Engineer: The target is pyrroloquinoline quinone biosynthesis protein D from Micromonospora: MTPDTVPSLKLDTRWRSFRGKVFIARGDQAFELSEVAAFVYKRIDGNRSIRQIGEELAGEYDIPVDEAVSDIVELLTDLASAGVIDVKSA

The starting design is a 90-residue minibinder: NRRKKIQEIIDKAFEIVEEAKEENENLSPDFKELVKELKEEFEESEDFLGDGIIFLNILAIFLKEFKPKKGIEKIYKLIQELIKELQEEQ

Predicted complex (target, then binder):
């Protein structure tokens, strides 16, 4: 997984807000997302690369782009391992 | 009839949790209210299968957080089995 990777959601991945928290699930895999993780998740559209999402995250939270990209790679690695997103290596 | 079967699985899940509330006097009032809120939101759902999966997963996440008693572990496992049954209906 690299900064040029373009993530996409699986067709049957669902998200829902409940009691001010964001949850995602596919099958028996589910996660509560932090505010930052939810920001990233909502930008997974099959079109934006990890670098592009990282630039948006860095601008929103005023952090270095390299740190934002690293955080996104860690998050998306976990989500891909759980089977809730697809990762294209293009 | 897939829709009817999905509803029966969901109804069983809430019944299992309601029985646990009666057997476990130490379950917090907040957890009891949480279960009621989830059931009400599911009853308003337009997508029984997709929402059923995420609602049961949310329920399982909160059961795991309220796991001070071993009886709750049994309930968690039963909910996981029902999630598996819902996946088979996809």
């Amino acid at each position: 997984m690299t900064p040029d990777t373009v993530p996409s959601l699986k067709l049957d991945t669902r998200w829902r807000s409940f009691r001010g928290k964001v949850f995602i699930a596919r099958g028996d895999q589910a996660f509560e997302l932090s505010e930052v993780a939810a920001f990233v998740y909502k930008r997974i559209d099959g079109n934006r690369s990890i670098r592009q999402i990282g630039e948006e995250l860095a601008g929103e939270y005023d952090i270095p782009v390299d740190e934002a990209v690293s955080d996104i790679v860690e998050l998306l690695t976990d989500l891909a391992s759980a089977g809730v997103i697809d990762v294209k290596s293009a | 009839n897939r829709r009817k079967k999905i509803q029966e699985i969901i109804d069983k899940a809430f019944e299992i949790v309601e029985e646990a509330k009666e057997e476990n006097e130490n379950l917090s009032p907040d957890f009891k209210e949480l279960v009621k809120e989830l059931k009400e939101e599911f009853e308003e759902s337009e997508d029984f299968l997709g929402d059923g999966i995420i609602f049961l997963n949310i329920l399982a996440i909160f059961l795991k957080e309220f796991k001070p008693k071993k009886g709750i572990e049994k309930i968690y496992k039963l909910i996981q089995e029902l999630i598996k049954e819902l996946q088979e209906e996809q």

Where does it sit?

Analyst: On strands and loops where the target's Phe18, Phe23 and Ala25 offer nonpolar surface beside Arg14, Arg16 and Arg19. Every structure and outcome here is computed, not measured.

Engineer: Each round edits the parent, the best binder so far. First is L38I/D47A/D51E/I54Y. Leu38 touches target Phe18, Asp47 pairs with target Arg14, Asp51 grazes target Arg16, and Ile54, in helix 3, nestles against target Arg14, Trp15, Arg16, Ile24 and Ala25. Beneficial, detrimental or neutral?

Analyst: Strongly detrimental, by prediction. No reliable pose emerges. Tyrosine may be too bulky for Ile54's place, but no edit is isolated.

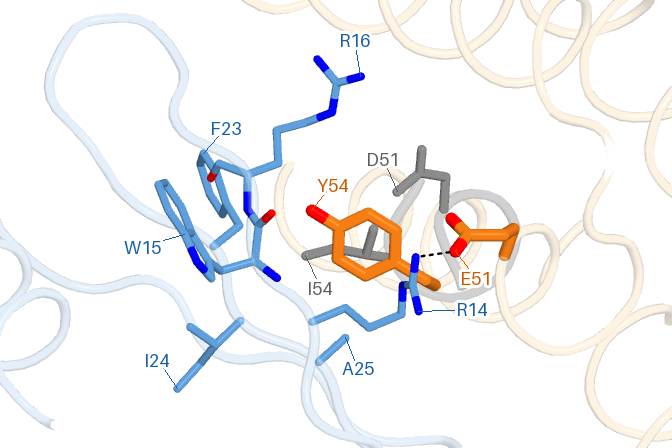
I54Y and D51E near target Arg14, Trp15 and Arg16, with old side chains gray, new ones orange and target residues blue. Each close-up shows one of several predicted models, with close polar atoms joined by dashes; some don't hold up in repeat predictions, and the text doesn't count them.

Engineer: How would E41K/D47I/F55Y change the interaction? Glu41, in helix 2, pairs with target Arg16, which the binder's Phe55 also touches. Loop residue Asp47 pairs with target Arg14.

Analyst: It would weaken predicted binding greatly, leaving no dependable pose. Removing two acids that face arginines is a plausible cause.

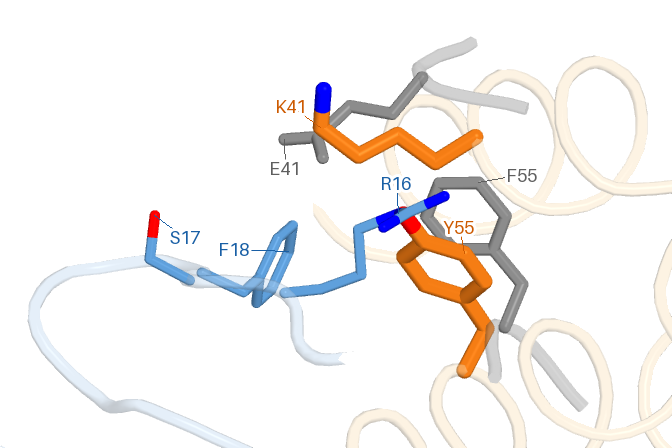
E41K and F55Y beside target Arg16 and Phe18.

Engineer: Would L34M/K39R/I53N/N57H strengthen the grip? Leu34 touches target Phe18 and Arg19, and Lys39 has no steady partner. Ile53 touches target Gly27, while Asn57 hydrogen-bonds to that glycine's backbone and meets target Ala25 and Ala30.

Analyst: Yes, predicted binding strengthens, and this becomes the parent. Asn53 adds a hydrogen bond to the same backbone, while His57 keeps its predecessor's contacts and reaches target Asp28. Contacts at 34 and 39 are unchanged. The binder's Asp51 and Glu65 gain salt bridges to target Arg14 and Lys21, though some packing elsewhere is lost. A better polar fit to the target loop may contribute.

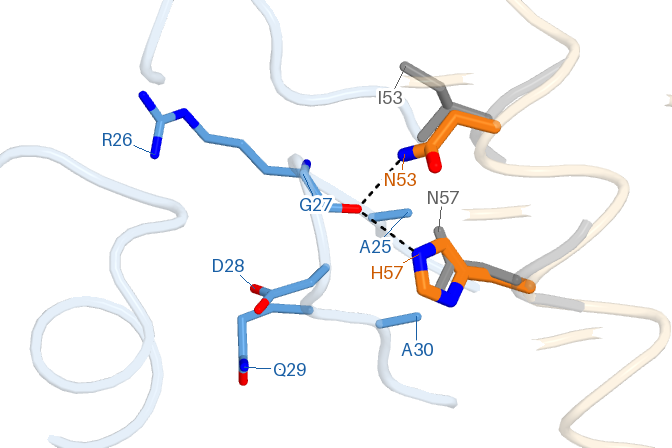
N57H and I53N around target Ala25, Gly27 and Asp28.

Engineer: Choose a label for E43Q/F62Q/I83L. Phe62 lies against target Phe18 and Phe23; Glu43 and Ile83 have no lasting contact.

Analyst: Beneficial in the predictions, so all three carry forward. Gln62 only brushes target Phe23, and the others stay off the interface. The contacts don't explain the gain.

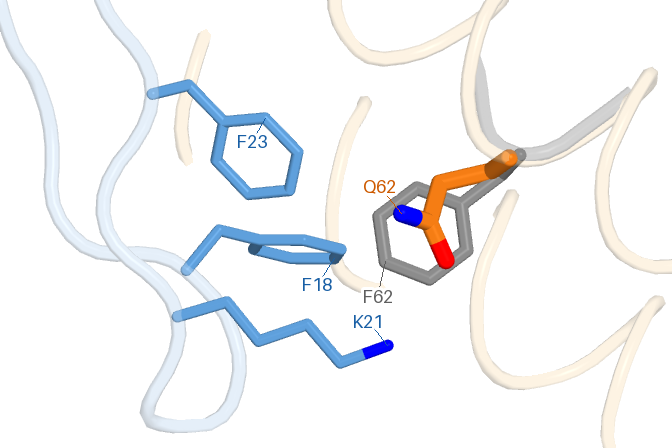
F62Q near target Phe18, Lys21 and Phe23.

Engineer: What would L38M/G50A/E65Y/Q87F do? Leu38 touches target Phe18, Gly50 grazes target Arg14, and Glu65 now sits near the like-charged target Glu32. Gln87, in helix 4, hydrogen-bonds to target Gly27.

Analyst: It would sharply weaken modelled binding. Met38 keeps its contact, Ala50 rests on target Arg14 and Tyr65 hydrogen-bonds to target Glu32, but Phe87 leaves the loop. That loss may outweigh the additions.

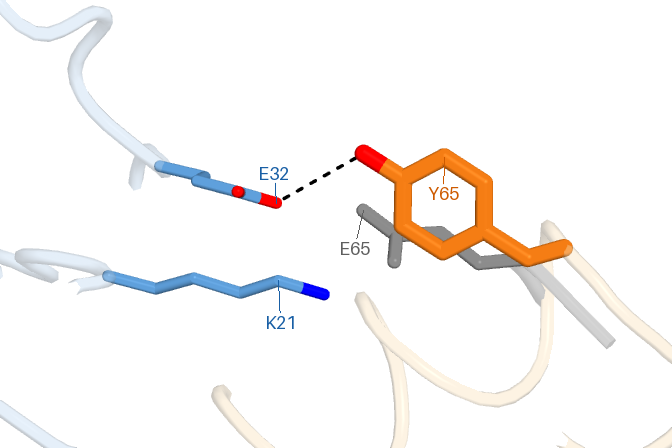
E65Y beside target Lys21 and Glu32.

Engineer: Would F42Y/F55Y/E65K tighten the hold? Phe42 has no steady partner, Phe55 leans on target Arg16, and Glu65 still faces target Glu32.

Analyst: Yes, computed binding improves, making this the parent. Lys65 forms a salt bridge with target Glu32, despite target Lys21 nearby. Tyr55 keeps its contact, Tyr42 makes none, and Gly50's backbone gains a hydrogen bond to target Arg14. Turning repulsion into attraction probably helps, though that edit isn't isolated.

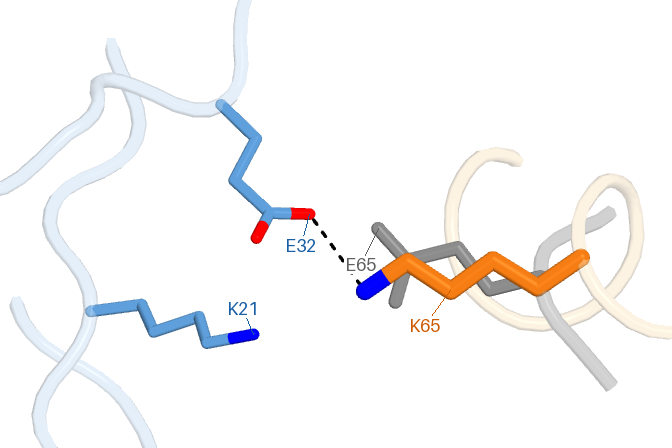
E65K beside target Lys21 and Glu32.

Engineer: Which label fits N1S/Q7I/L49V? None of these loop and helix 1 residues steadily touches the target.

Analyst: Neutral, by prediction, so the parent stays. The replacements make no steady contact either, which likely explains it.

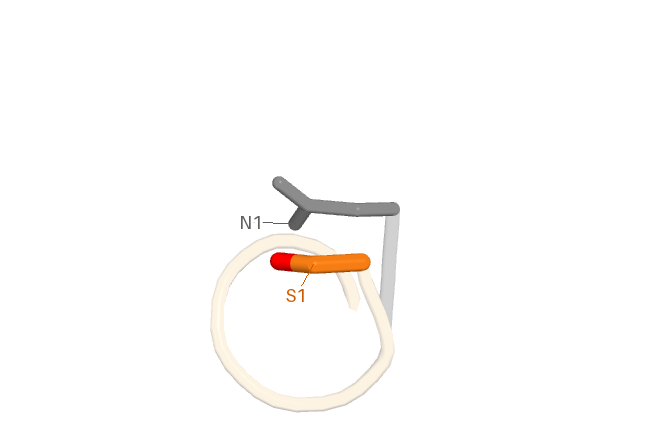
N1S, with no target residue close enough to draw.

Engineer: How would E37D/I54L/Q62A affect binding? Glu37 touches target Phe18 and pairs with target Arg19, Ile54 sits on the target's strands, and Gln62 skims target Phe23.

Analyst: It would be much weaker, as modelled. The shorter Asp37 loses the salt bridge, Ala62 loses contact, and Leu54 trades target Ala25 for Phe23. Both reach and branching may matter.

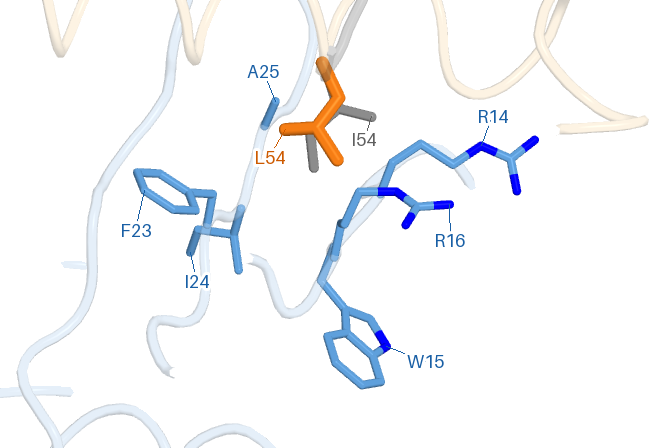
I54L against target Trp15, Phe23 and Ala25.

Engineer: Would E33S/E41D/I54D strengthen the grip? Glu33 grazes target Arg19, Glu41 now touches only target Phe18, and Ile54 covers the strands.

Analyst: No, the predicted grip weakens greatly. Asp54 forms salt bridges with target Arg14 and Arg16 but gives up target Trp15, Ile24 and Ala25. The binder's Asp47 loses its bridge, and Ser33 and Asp41 make only glancing contact. Charge pairing seems a poor substitute for nonpolar packing here.

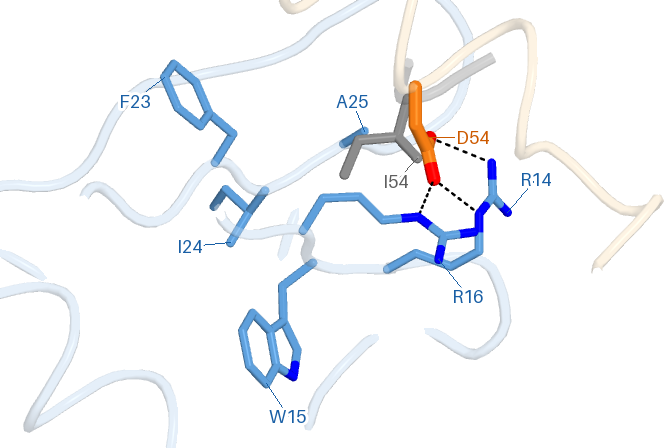
I54D near target Arg14, Trp15 and Arg16.

Engineer: How would you label E37R/E41P/D47N? Glu37 and Asp47 pair with target Arg19 and Arg14, and Glu41 rests on target Phe18.

Analyst: Heavily detrimental in the predictions, with no trustworthy pose. Arg37 may repel target Arg19, proline may disrupt helix 2, and Asn47 lacks the charge for a salt bridge.

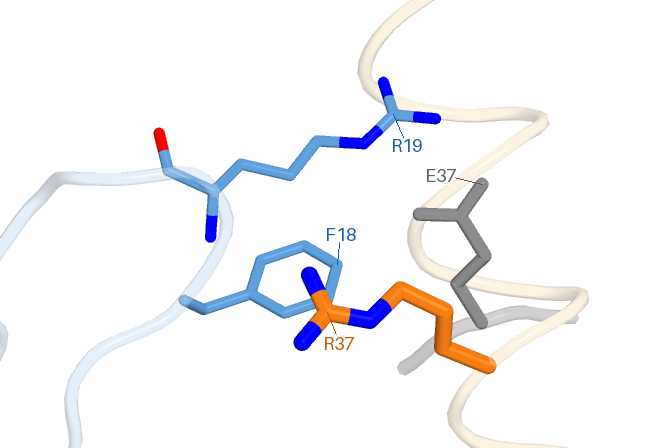
E37R near target Phe18 and Arg19, with the variant laid onto the parent's pose.

Engineer: How would M34W/N53T/I54E alter the interaction? Met34 touches target Phe18 and Arg19, Asn53 bonds to target Gly27, and Ile54 lies across the strands.

Analyst: It would cut expected binding severely, and the placement becomes uncertain. Burying a charge at 54 could be costly, as could tryptophan's bulk.

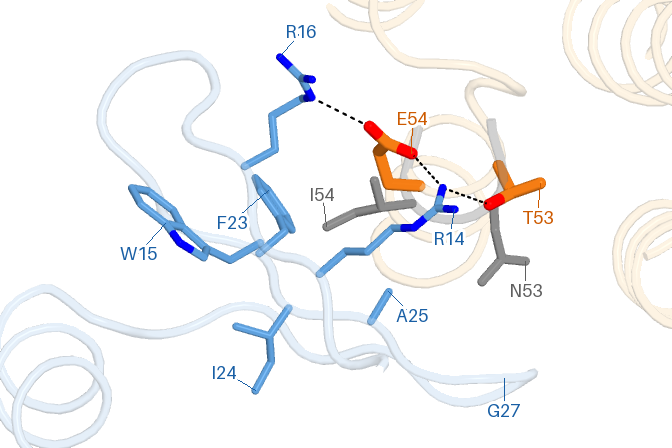
I54E and N53T near target Trp15, Ala25 and Gly27.

Engineer: Would E37D/H57Q/Q87A improve the hold? Glu37 pairs with target Arg19, while His57 and Gln87 both engage target Gly27 and Asp28.

Analyst: No, the modelled hold weakens. Asp37 keeps the salt bridge this time, so shortening needn't break it. Gln57 retains the backbone hydrogen bond but loses target Ala25 and Asp28, and Ala87 has no partner. Thinner coverage of the loop is the likelier cause.

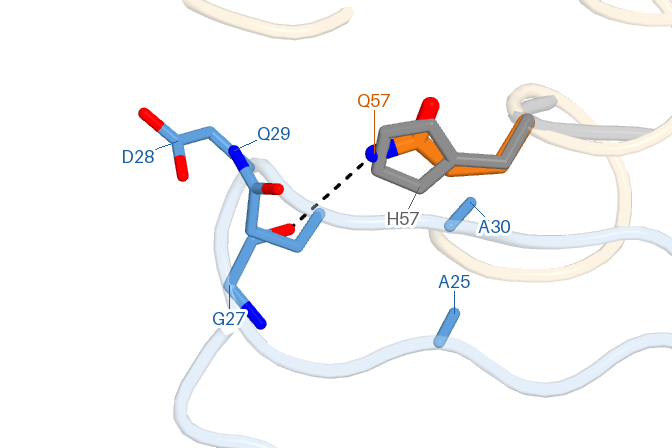
H57Q beside target Ala25, Gly27 and Asp28.

Engineer: Is G50R/D51P/I61Y beneficial, detrimental or neutral? Gly50's backbone and Asp51's acid both hold target Arg14, and Ile61 touches target Phe23.

Analyst: Strongly detrimental, as computed, and no convincing pose forms. Arginine and proline plausibly spoil the site that receives target Arg14, while tyrosine may crowd its neighbours.

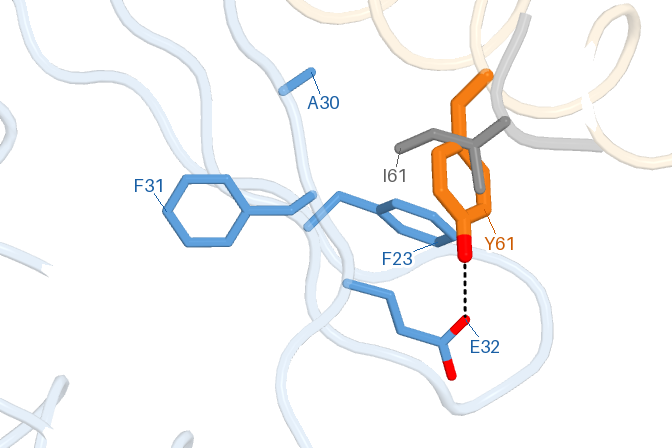
I61Y near target Phe23, Ala30 and Phe31.

Engineer: What would N53Y/I54M/K65E do? Asn53 bonds to target Gly27, Ile54 meets the strands, and Lys65 pairs with target Glu32.

Analyst: It would greatly weaken predicted binding. Tyr53 and Met54 keep the old contacts and add more, but Glu65 faces a like charge again, and the binder's Gly50 and Gln87 lose their hydrogen bonds. Extra packing apparently cannot compensate.

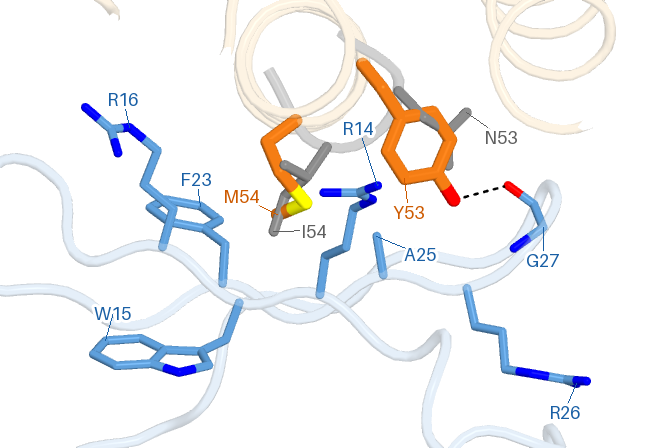
I54M and N53Y near target Arg14, Ala25 and Gly27.

Engineer: Would L38A/E41R/Y55H/I61L strengthen binding? Leu38 and Glu41 touch target Phe18, Tyr55 meets target Arg16, and Ile61 meets target Phe23.

Analyst: No, the expected grip is far weaker, without a settled pose. Alanine may leave target Phe18 uncovered, and Arg41 may repel target Arg16.

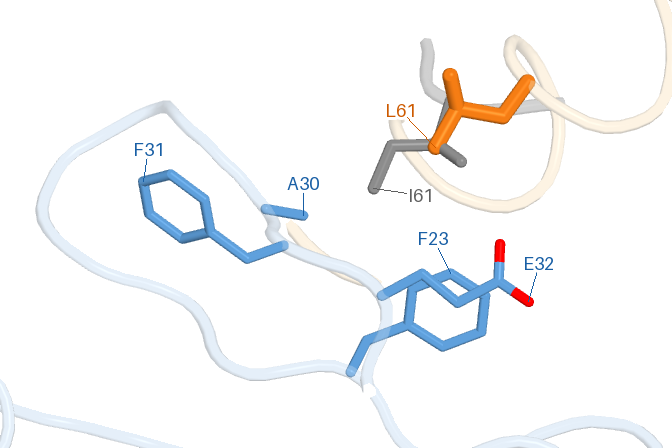
I61L near target Phe23 and Ala30.

Engineer: Pick a label for D47S/G50E/I54A. Asp47 and Gly50 hold target Arg14, and Ile54 spans the strands.

Analyst: Very detrimental, by prediction. Ser47 loses the salt bridge, and Glu50 and Ala54 scarcely reach the target. Alanine is probably too small to fill isoleucine's place.

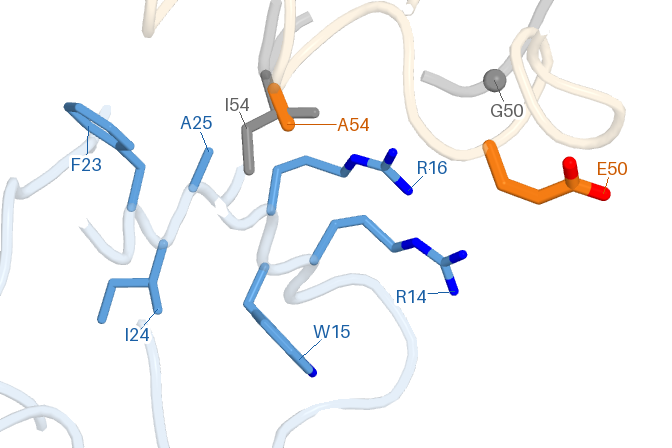
I54A and G50E near target Arg14, Arg16 and Ala25.

Engineer: Which design comes out best?

Analyst: The round six parent, carrying L34M/K39R/I53N/N57H, E43Q/F62Q/I83L and F42Y/F55Y/E65K. It has a confidently modelled interface and is predicted to bind far better than the start: NRRKKIQEIIDKAFEIVEEAKEENENLSPDFKEMVKELREEYQESEDFLGDGNIYLHILAIQLKKFKPKKGIEKIYKLIQELLKELQEEQ

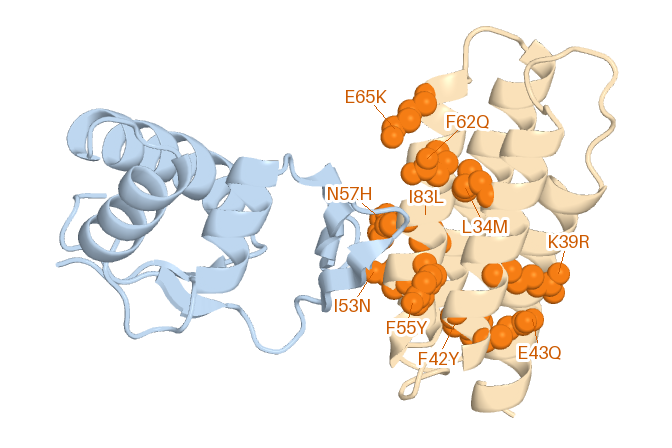
The final complex, with the target pale blue, the binder pale orange and side chains that differ from the start as orange spheres.

Engineer: What does this target want from a binder?

Analyst: The predictions favor a nonpolar centre: Ile54 on the strands, Met34 and Leu38 on target Phe18, and Ile58 and Ile61 on target Phe23, with Tyr55 against target Arg16 and Glu41 against target Phe18.

Around it, they favor complementary charges: Glu37 for target Arg19, Asp47 and Asp51 for target Arg14, and Lys65 for target Glu32. Small Gly50 offers its backbone to target Arg14, while polar Asn53, His57 and Gln87 hydrogen-bond to the backbone of target Gly27.

They disfavor replacing Ile54, stripping acids that face arginines, putting proline in the interface helices, and losing Gln87's hold on the loop. Since the edits all come in groups, each single-position preference remains an inference.